Interviewer: A loop phenylalanine stands out at this site on our target, a BrnT family toxin from Alphaproteobacteria.

The target sequence is: MAAKFEWDCEKARLNFRKHGVTLEAACDAVLDPFRVERIDDRFDYGEERLQIIGANSEDLLFVVTIAHAEDHYRIISARRANRKERAEYRGES

The starting nanobody is: QLQLVESGGGLVQAGGSMRLSCAASRNTAGFIMGWHRQAPGKQRELVAKIYGGRTTYADSVKGRFTISRDNTKNTVYLQMNSLKVEDTAVYYCAALDFDTLQDYWGQGTQVTVSS

Co-folded model of the target and the binder:
């Protein structure tokens, strides 16, 4: 079953302006079989968010999502992974 | 081009042990090597990965499974101990070339854990 992705179009436009990353490009990173997932508990969001460090065909990305179901994700934001996150993806943290 | 071939799967009783092997067609230096599994009706999930001597495990298998590699044989292993019925799945060997982000997959080997 193919995964379903959704996002707010205005947030997607702002994310691209800020980070140069489309939320379409983030979809493959969310599905990266080698991805790192962790619960994003930096703030009280009122809902549980996941941080994903995952690769698409071009970049390693840091993606914030809400998983509605096993195959259904709402993408909140996406950007390129920083040096610490790249190391974490390789298993160095 | 990298080819991966899994072996070692089969039927085992709960509480038992099994070792899977993944033979690579060439040297895997520079690759993140991993074992993934897919149970019926579920998404494929990462079980363990190894890169530069560092290992990472899914929470559900920590303390029970060990990933290792033998560079002289271009082979990656998954030692599975204290097996549970929930570990029943097709297990896939995978490799990710970290420089190109190209991935490669084996055809899978069935592991069935009976109670």
């Amino acid at each position: 079953m193919a995964a379903k992705f959704e996002w707010d179009c205005e947030k997607a436009r702002l994310n691209f302006r800020k980070h140069g990353v489309t939320l379409e490009a983030a979809c493959d990173a969310v599905l990266d079989p080698f991805r790192v997932e962790r619960i994003d508990d930096r703030f009280d969001y009122g809902e549980e968010r996941l941080q994903i460090i995952g690769a698409n065909s071009e970049d390693l990305l840091f993606v914030v999502t809400i998983a509605h179901a096993e195959d259904h994700y709402r993408i909140i934001s996406a950007r390129r992974a920083n040096r610490k996150e790249r190391a974490e993806y390789r298993g160095e943290s | 081009q990298l080819q991966l071939v899994e072996s070692g799967g089969g039927l085992v009783q709960a509480g038992g042990s099994m070792r899977l092997s993944c033979a690579a067609s060439r040297n895997t230096a520079g690759f993140i090597m991993g074992w993934h599994r897919q149970a019926p009706g579920k998404q494929r999930e990462l079980v363990a990965k190894i890169y530069g001597g560092r290992t990472t495990y899914a929470d559900s298998v920590k303390g029970r499974f060990t990933i290792s590699r033998d560079n002289t044989k271009n082979t990656v292993y998954l030692q599975m101990n204290s097996l549970k019925v929930e570990d029943t799945a097709v297990y896939y060997c995978a490799a990710l070339d970290f420089d190109t982000l190209q991935d490669y997959w084996g055809q899978g080997t069935q592991v069935t854990v009976s109670s």

How do they meet?

Designer: That residue, target Phe34, lies against binder Ile32, His36, Ala94 and Leu96, numbering sequentially along each chain. All structures and binding effects here are computed predictions, not measurements.

Interviewer: Take K49L+Y51V+L101V. Binder Lys49 hydrogen-bonds to the backbone of target Phe34 and Tyr89, Tyr51 meets target Arg90, and Leu101 touches target Ala55 and Asp59. Would this variant bind less well than the start?

Designer: Yes, less well, by prediction. No reliable binding arrangement emerges. Leucine cannot make lysine's side-chain hydrogen bonds, which may matter, but the mutations aren't separated.

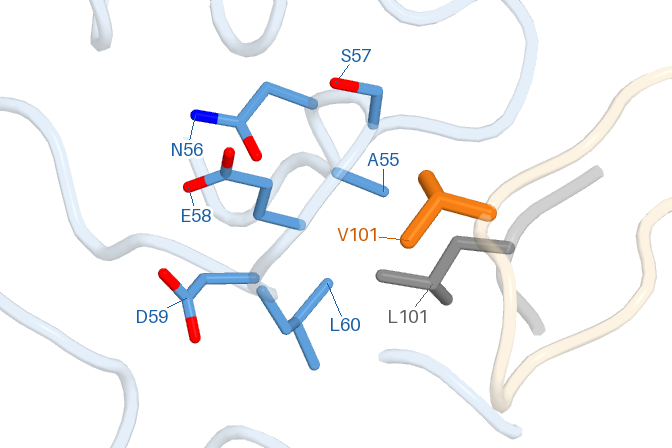
L101V is overlaid on the earlier pose near target Ala55 and Asp59, with the old side chain gray, the new one orange and target residues blue. Dashes in these pictures mark polar contacts in a single prediction; some don't hold up in repeat predictions, and the text doesn't count them.

Interviewer: In CDR2, Tyr51 touches target Arg90, and Arg54 target Gly91 and Glu92. In CDR3, Leu96 meets target Phe34 and Tyr89. Would ordering Y51E+R54K+L96M give me a better binder?

Designer: No, a worse one is predicted. Its placement is uncertain, so the contacts can't tell us why.

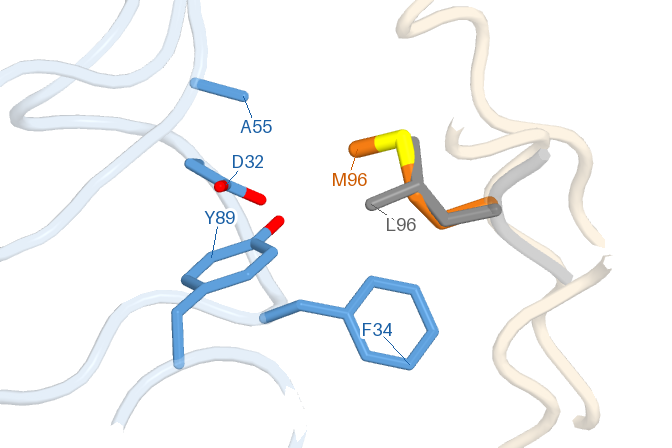
L96M is shown with target Phe34 and Tyr89.

Interviewer: K49R+L101F changes the binder lysine bonded to the target backbone and the leucine against target Ala55 and Asp59. Is it likely to strengthen binding?

Designer: No, it probably weakens it, and the modelled complex is unreliable. Both replacements are bulkier, so crowding at either is possible.

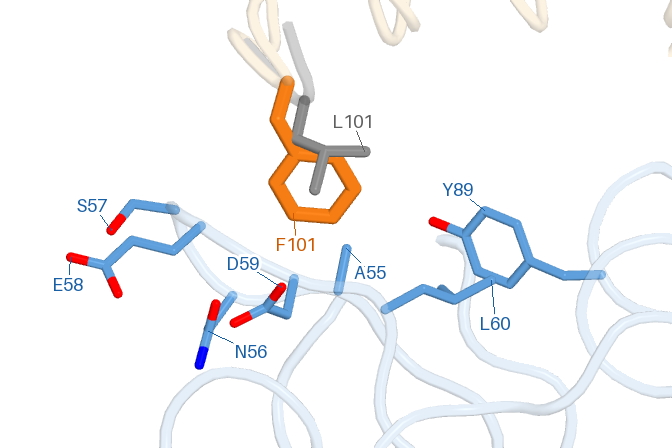
L101F is overlaid on the earlier pose beside target Ala55 through Leu60.

Interviewer: Binder Gly34 grazes target Phe34, Ala94 rests against that ring, and Leu96 touches both it and target Tyr89. Would G34A+A94M+L96K bind less well?

Designer: Yes, it's predicted to, with no trustworthy arrangement. Added bulk and charge around one aromatic ring could interfere, though I can't blame any single mutation.

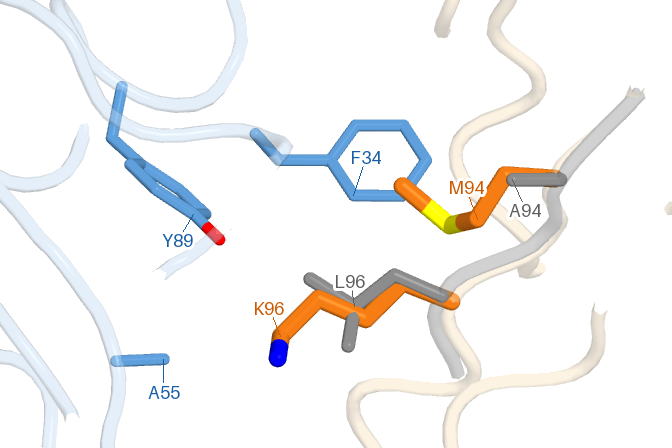
L96K and A94M are overlaid on the earlier pose near target Phe34 and Tyr89.

Interviewer: Ile32, in CDR1, lies against target Phe34 and Tyr89. Would I32K alone give me a better binder?

Designer: No, the prediction is a worse binder, without a dependable pose. Those rings probably favor a nonpolar neighbor over a charge that needs water or a partner.

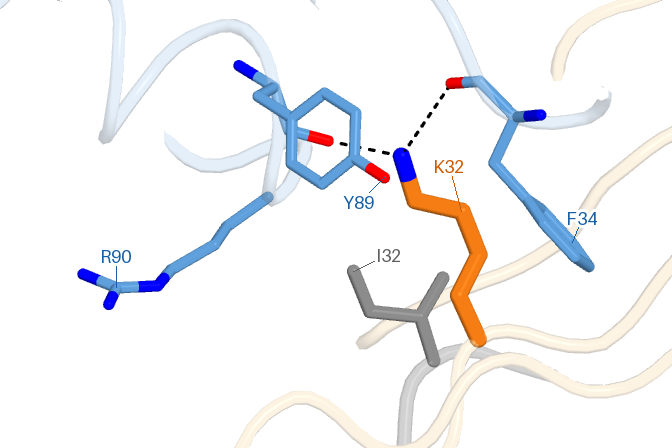
I32K appears with target Phe34, Tyr89 and Arg90.

Interviewer: K49V changes only the binder lysine that bonds to the backbone of target Phe34 and Tyr89. Is stronger binding likely?

Designer: No, weaker binding is expected, and the nanobody finds no clear placement. Lysine can donate hydrogen bonds to backbone carbonyls, and valine's inability to do so is the likely cost.

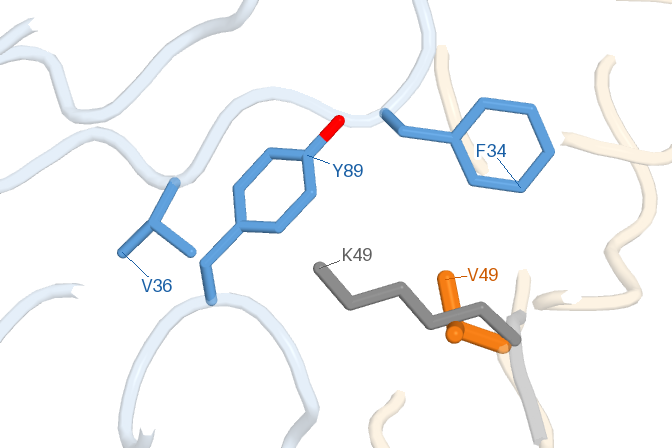
K49V is overlaid on the earlier pose by target Phe34, Val36 and Tyr89.

Interviewer: K49E puts a different charged residue at that same backbone contact. Would it bind less well than the start?

Designer: Yes, less well in the prediction, again with an uncertain pose. Charged glutamate can't donate those bonds either, so polarity alone seems insufficient.

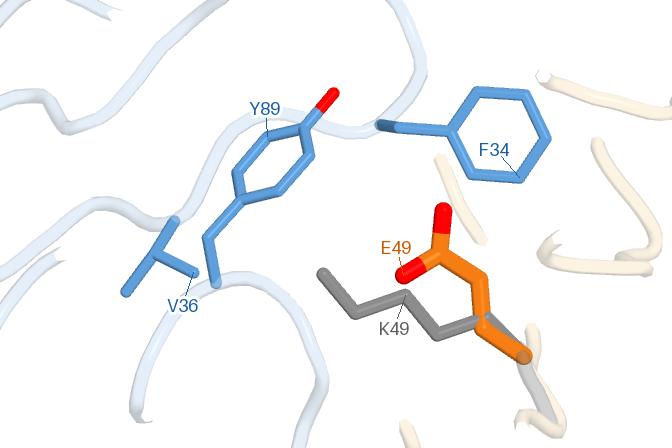
K49E is overlaid on the earlier pose by target Phe34, Val36 and Tyr89.

Interviewer: Binder Gly34 only brushes target Phe34. Would ordering G34N get me a better binder?

Designer: No, a worse one is expected, and no convincing complex forms. There may be little room for a side chain, which would also fit the round containing G34A.

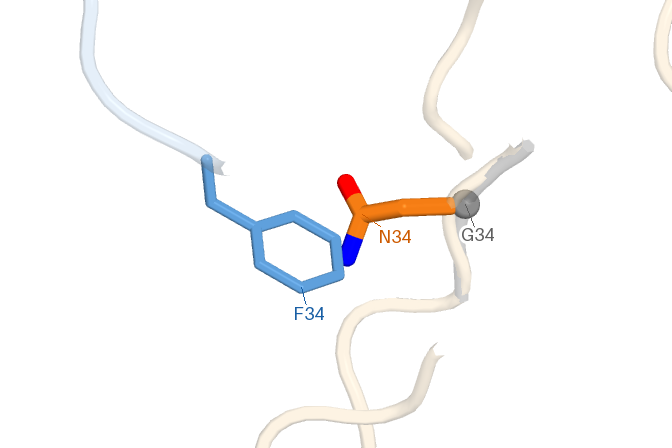
G34N is overlaid on the earlier pose beside target Phe34.

Interviewer: Binder Ile32 touches target Phe34 and Tyr89, while Phe98 in CDR3 meets target Leu60, Tyr89 and Arg90. Is I32M+F98M likely to strengthen binding?

Designer: Yes, and the predicted gain is large, so this replaces the start as the incumbent. Met32 keeps both aromatic contacts and adds target Arg90, while Met98 retains target Tyr89. Flexible, nonpolar methionines may fit this surface more easily, but the credit belongs to the pair.

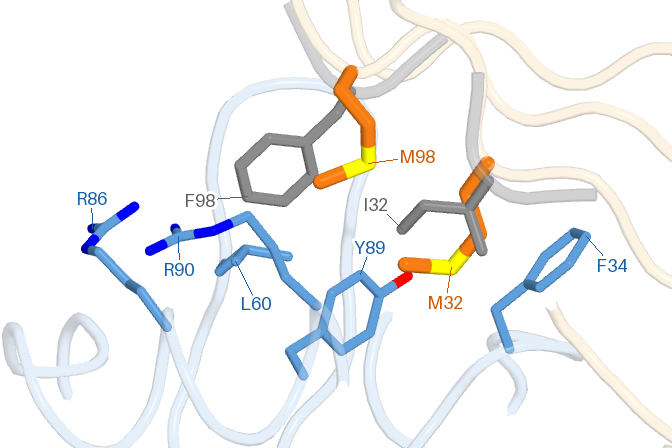
I32M and F98M are shown among target Phe34, Leu60, Tyr89 and Arg90.

Interviewer: Asp103 in CDR3 has no consistent target contact. Would D103H bind less well than the incumbent?

Designer: No, it's predicted to bind better, and it carries forward. His103 hydrogen-bonds to target Asp32 and rests on target Pro33 and Phe34. Binder His36 gains a hydrogen bond to the Pro33 backbone, while Met32 loses target Arg90. The gain may come from covering more surface and removing a negative charge near target Asp32.

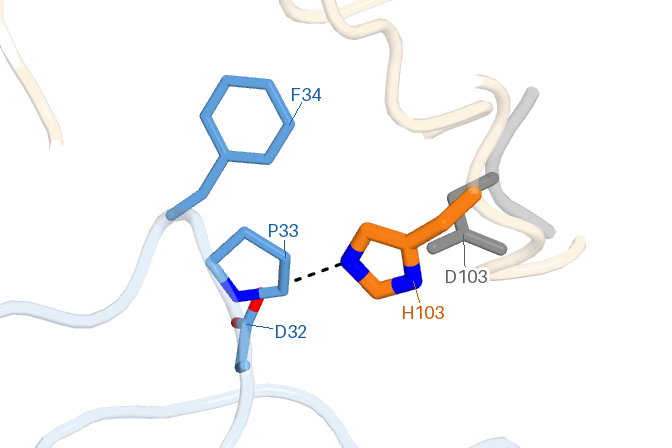
D103H appears beside target Asp32, Pro33 and Phe34.

Interviewer: Binder Gly53 has no lasting contact, Arg54 touches target Gly91 and Glu92, and His103 has the contacts you just described. Would G53E+R54N+H103L give me a better binder?

Designer: Yes, a better one by prediction, and it becomes the incumbent. Glu53 finds no regular partner, and Asn54 keeps the arginine's contacts. Leu103 gives up the hydrogen bond but stays on target Pro33 and Phe34, and Met32 regains target Arg90. Nonpolar contact may suffice at 103, though its contribution isn't isolated.

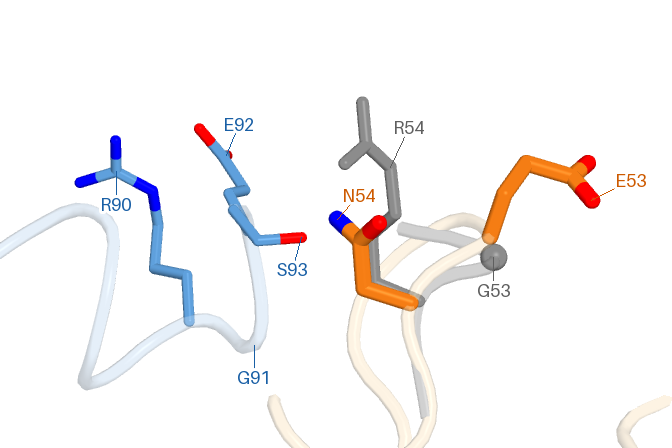
R54N and G53E are shown with target Arg90 through Ser93.

Interviewer: Binder Asn54 meets target Gly91 and Glu92, and Leu96 meets target Phe34 and Tyr89. Is N54S+L96G likely to strengthen binding?

Designer: No, it's expected to weaken it. Ser54 reaches only target Gly91, Gly96 hardly meets target Phe34, and Leu101 loses a contact with target Ser57. The smaller residues probably leave gaps.

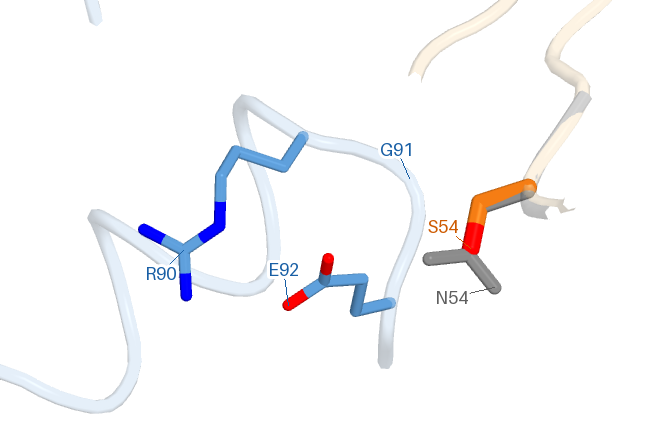
N54S appears with target Arg90, Gly91 and Glu92.

Interviewer: Binder Met32 touches target Phe34, Tyr89 and Arg90, Gly52 has no stable contact, and Leu103 covers target Pro33 and Phe34. Would M32L+G52R+L103Y bind less well?

Designer: No, about as well in the prediction, so the incumbent stays. Tyr103 adds packing and a hydrogen bond with target Asp32, but Leu32 lacks the target Arg90 contact and Leu101 loses target Ala55. Arg52 engages nothing consistently. Gains and losses may cancel.

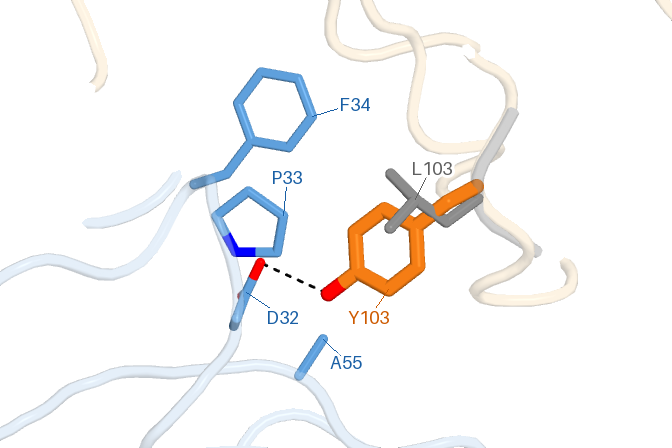
L103Y is shown beside target Asp32, Pro33 and Phe34.

Interviewer: Consider M32G+Y51F+L101I. Binder Met32 has those same contacts, Tyr51 meets target Arg90, and Leu101 now lies along target Ala55, Ser57, Glu58 and Asp59. Would ordering it give me a better binder?

Designer: No, a far worse one is predicted. Gly32 only skims target Phe34, and Ile101 keeps just target Ser57, although Phe51 reaches target Phe34, Tyr89 and Arg90. Lost packing at 32, 101 or both plausibly outweighs that addition.

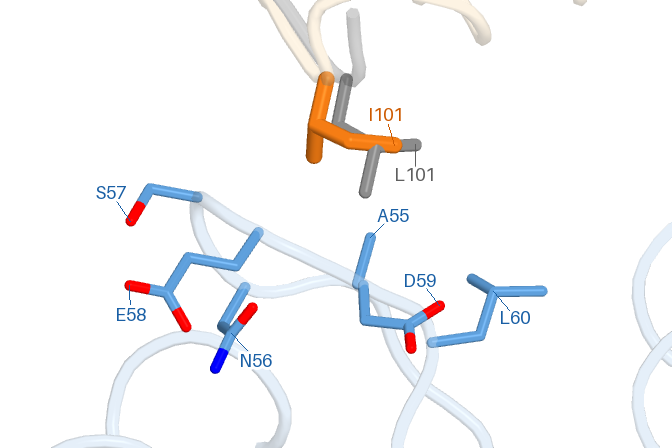
L101I appears along target Ala55 through Leu60.

Interviewer: Binder Leu96 sits against target Phe34 and Tyr89. Is L96K by itself likely to strengthen binding?

Designer: No, it's predicted to be neutral, so leucine stays. Lys96 keeps target Phe34 and trades target Tyr89 for a salt bridge with target Asp32, while Leu101 loses target Ser57. Lysine's carbon chain can lie on the ring while its tip pairs with the acid, perhaps repaying the lost packing.

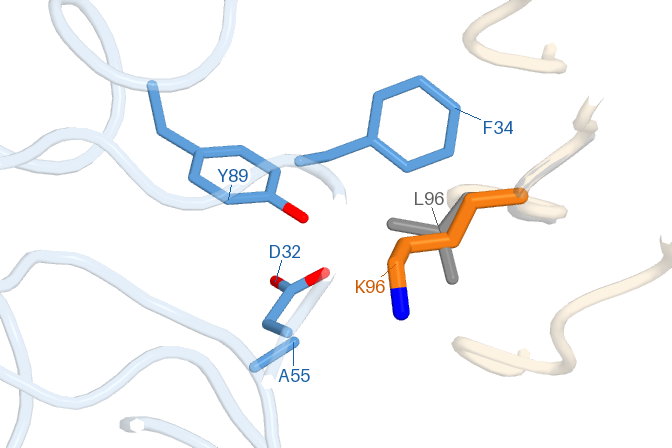
L96K is shown with target Asp32, Phe34 and Tyr89.

Interviewer: Binder Tyr51 touches target Arg90, Asn54 target Gly91 and Glu92, and Leu101 target Ala55 and Ser57 through Asp59. Would Y51E+N54F+L101Q bind less well than the incumbent?

Designer: Yes, less well, as modelled. Yet all those contacts persist, and Glu51 adds a salt bridge to target Arg90. The contacts don't explain this result.

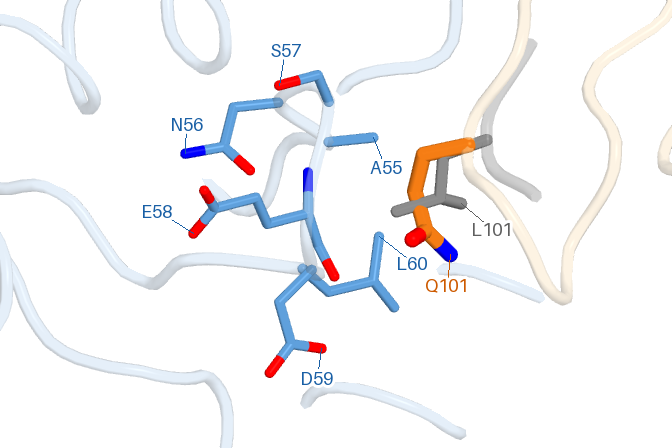
L101Q appears along target Ala55 through Leu60.

Interviewer: Binder Tyr51 rests on target Arg90, and Ala95 just grazes target Phe34. Would Y51Q+A95I give me a better binder?

Designer: No, the prediction is a worse one. Gln51 and Ile95 keep much the same contacts, so the cause is unclear. A ring may suit target Arg90 better, or isoleucine may strain the nanobody itself.

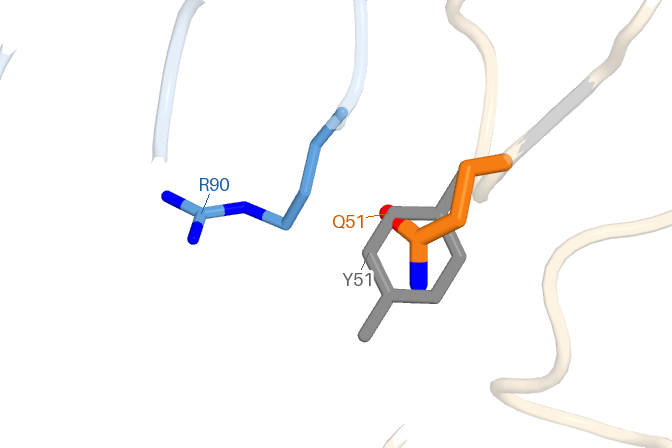
Y51Q is shown beside target Arg90.

Interviewer: Which design ranks highest overall?

Designer: The one carrying I32M+G53E+R54N+F98M+D103L. It's predicted to bind far better than the start, with a confidently modelled interface.

Its sequence is: QLQLVESGGGLVQAGGSMRLSCAASRNTAGFMMGWHRQAPGKQRELVAKIYGENTTYADSVKGRFTISRDNTKNTVYLQMNSLKVEDTAVYYCAALDMDTLQLYWGQGTQVTVSS

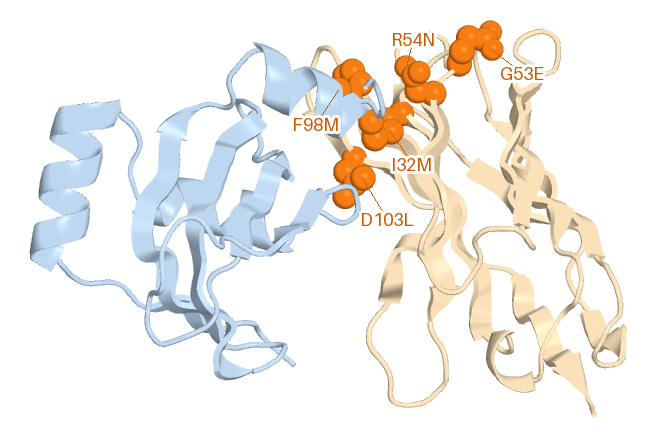
The whole final complex shows the target in pale blue, the binder in pale orange and side chains that differ from the start as orange spheres.

Interviewer: What does this target want from a binder?

Designer: The predictions favor nonpolar cover for target Pro33, Phe34 and Tyr89. Binder Met32, Ala94, Leu96, Met98 and Leu103 supply it, helped by framework His36, Leu46 and Trp105. Position 103 does better with a side chain that reaches this patch than with aspartate, and 96 tolerates lysine, probably because target Asp32 is nearby.

They also favor binder Lys49 for hydrogen bonds to the target backbone, and glycine at binder position 34. Tyr51 against target Arg90 and Leu101 along target Ala55 and the adjoining loop look worth keeping, though their replacements lose only in company with other mutations.

The predictions argue against lysine at binder position 32, asparagine at 34, and valine or glutamate at 49, and less directly against glycine at 32 or 96. An added salt bridge or hydrogen bond doesn't guarantee better predicted binding, so check what packing is given up for it.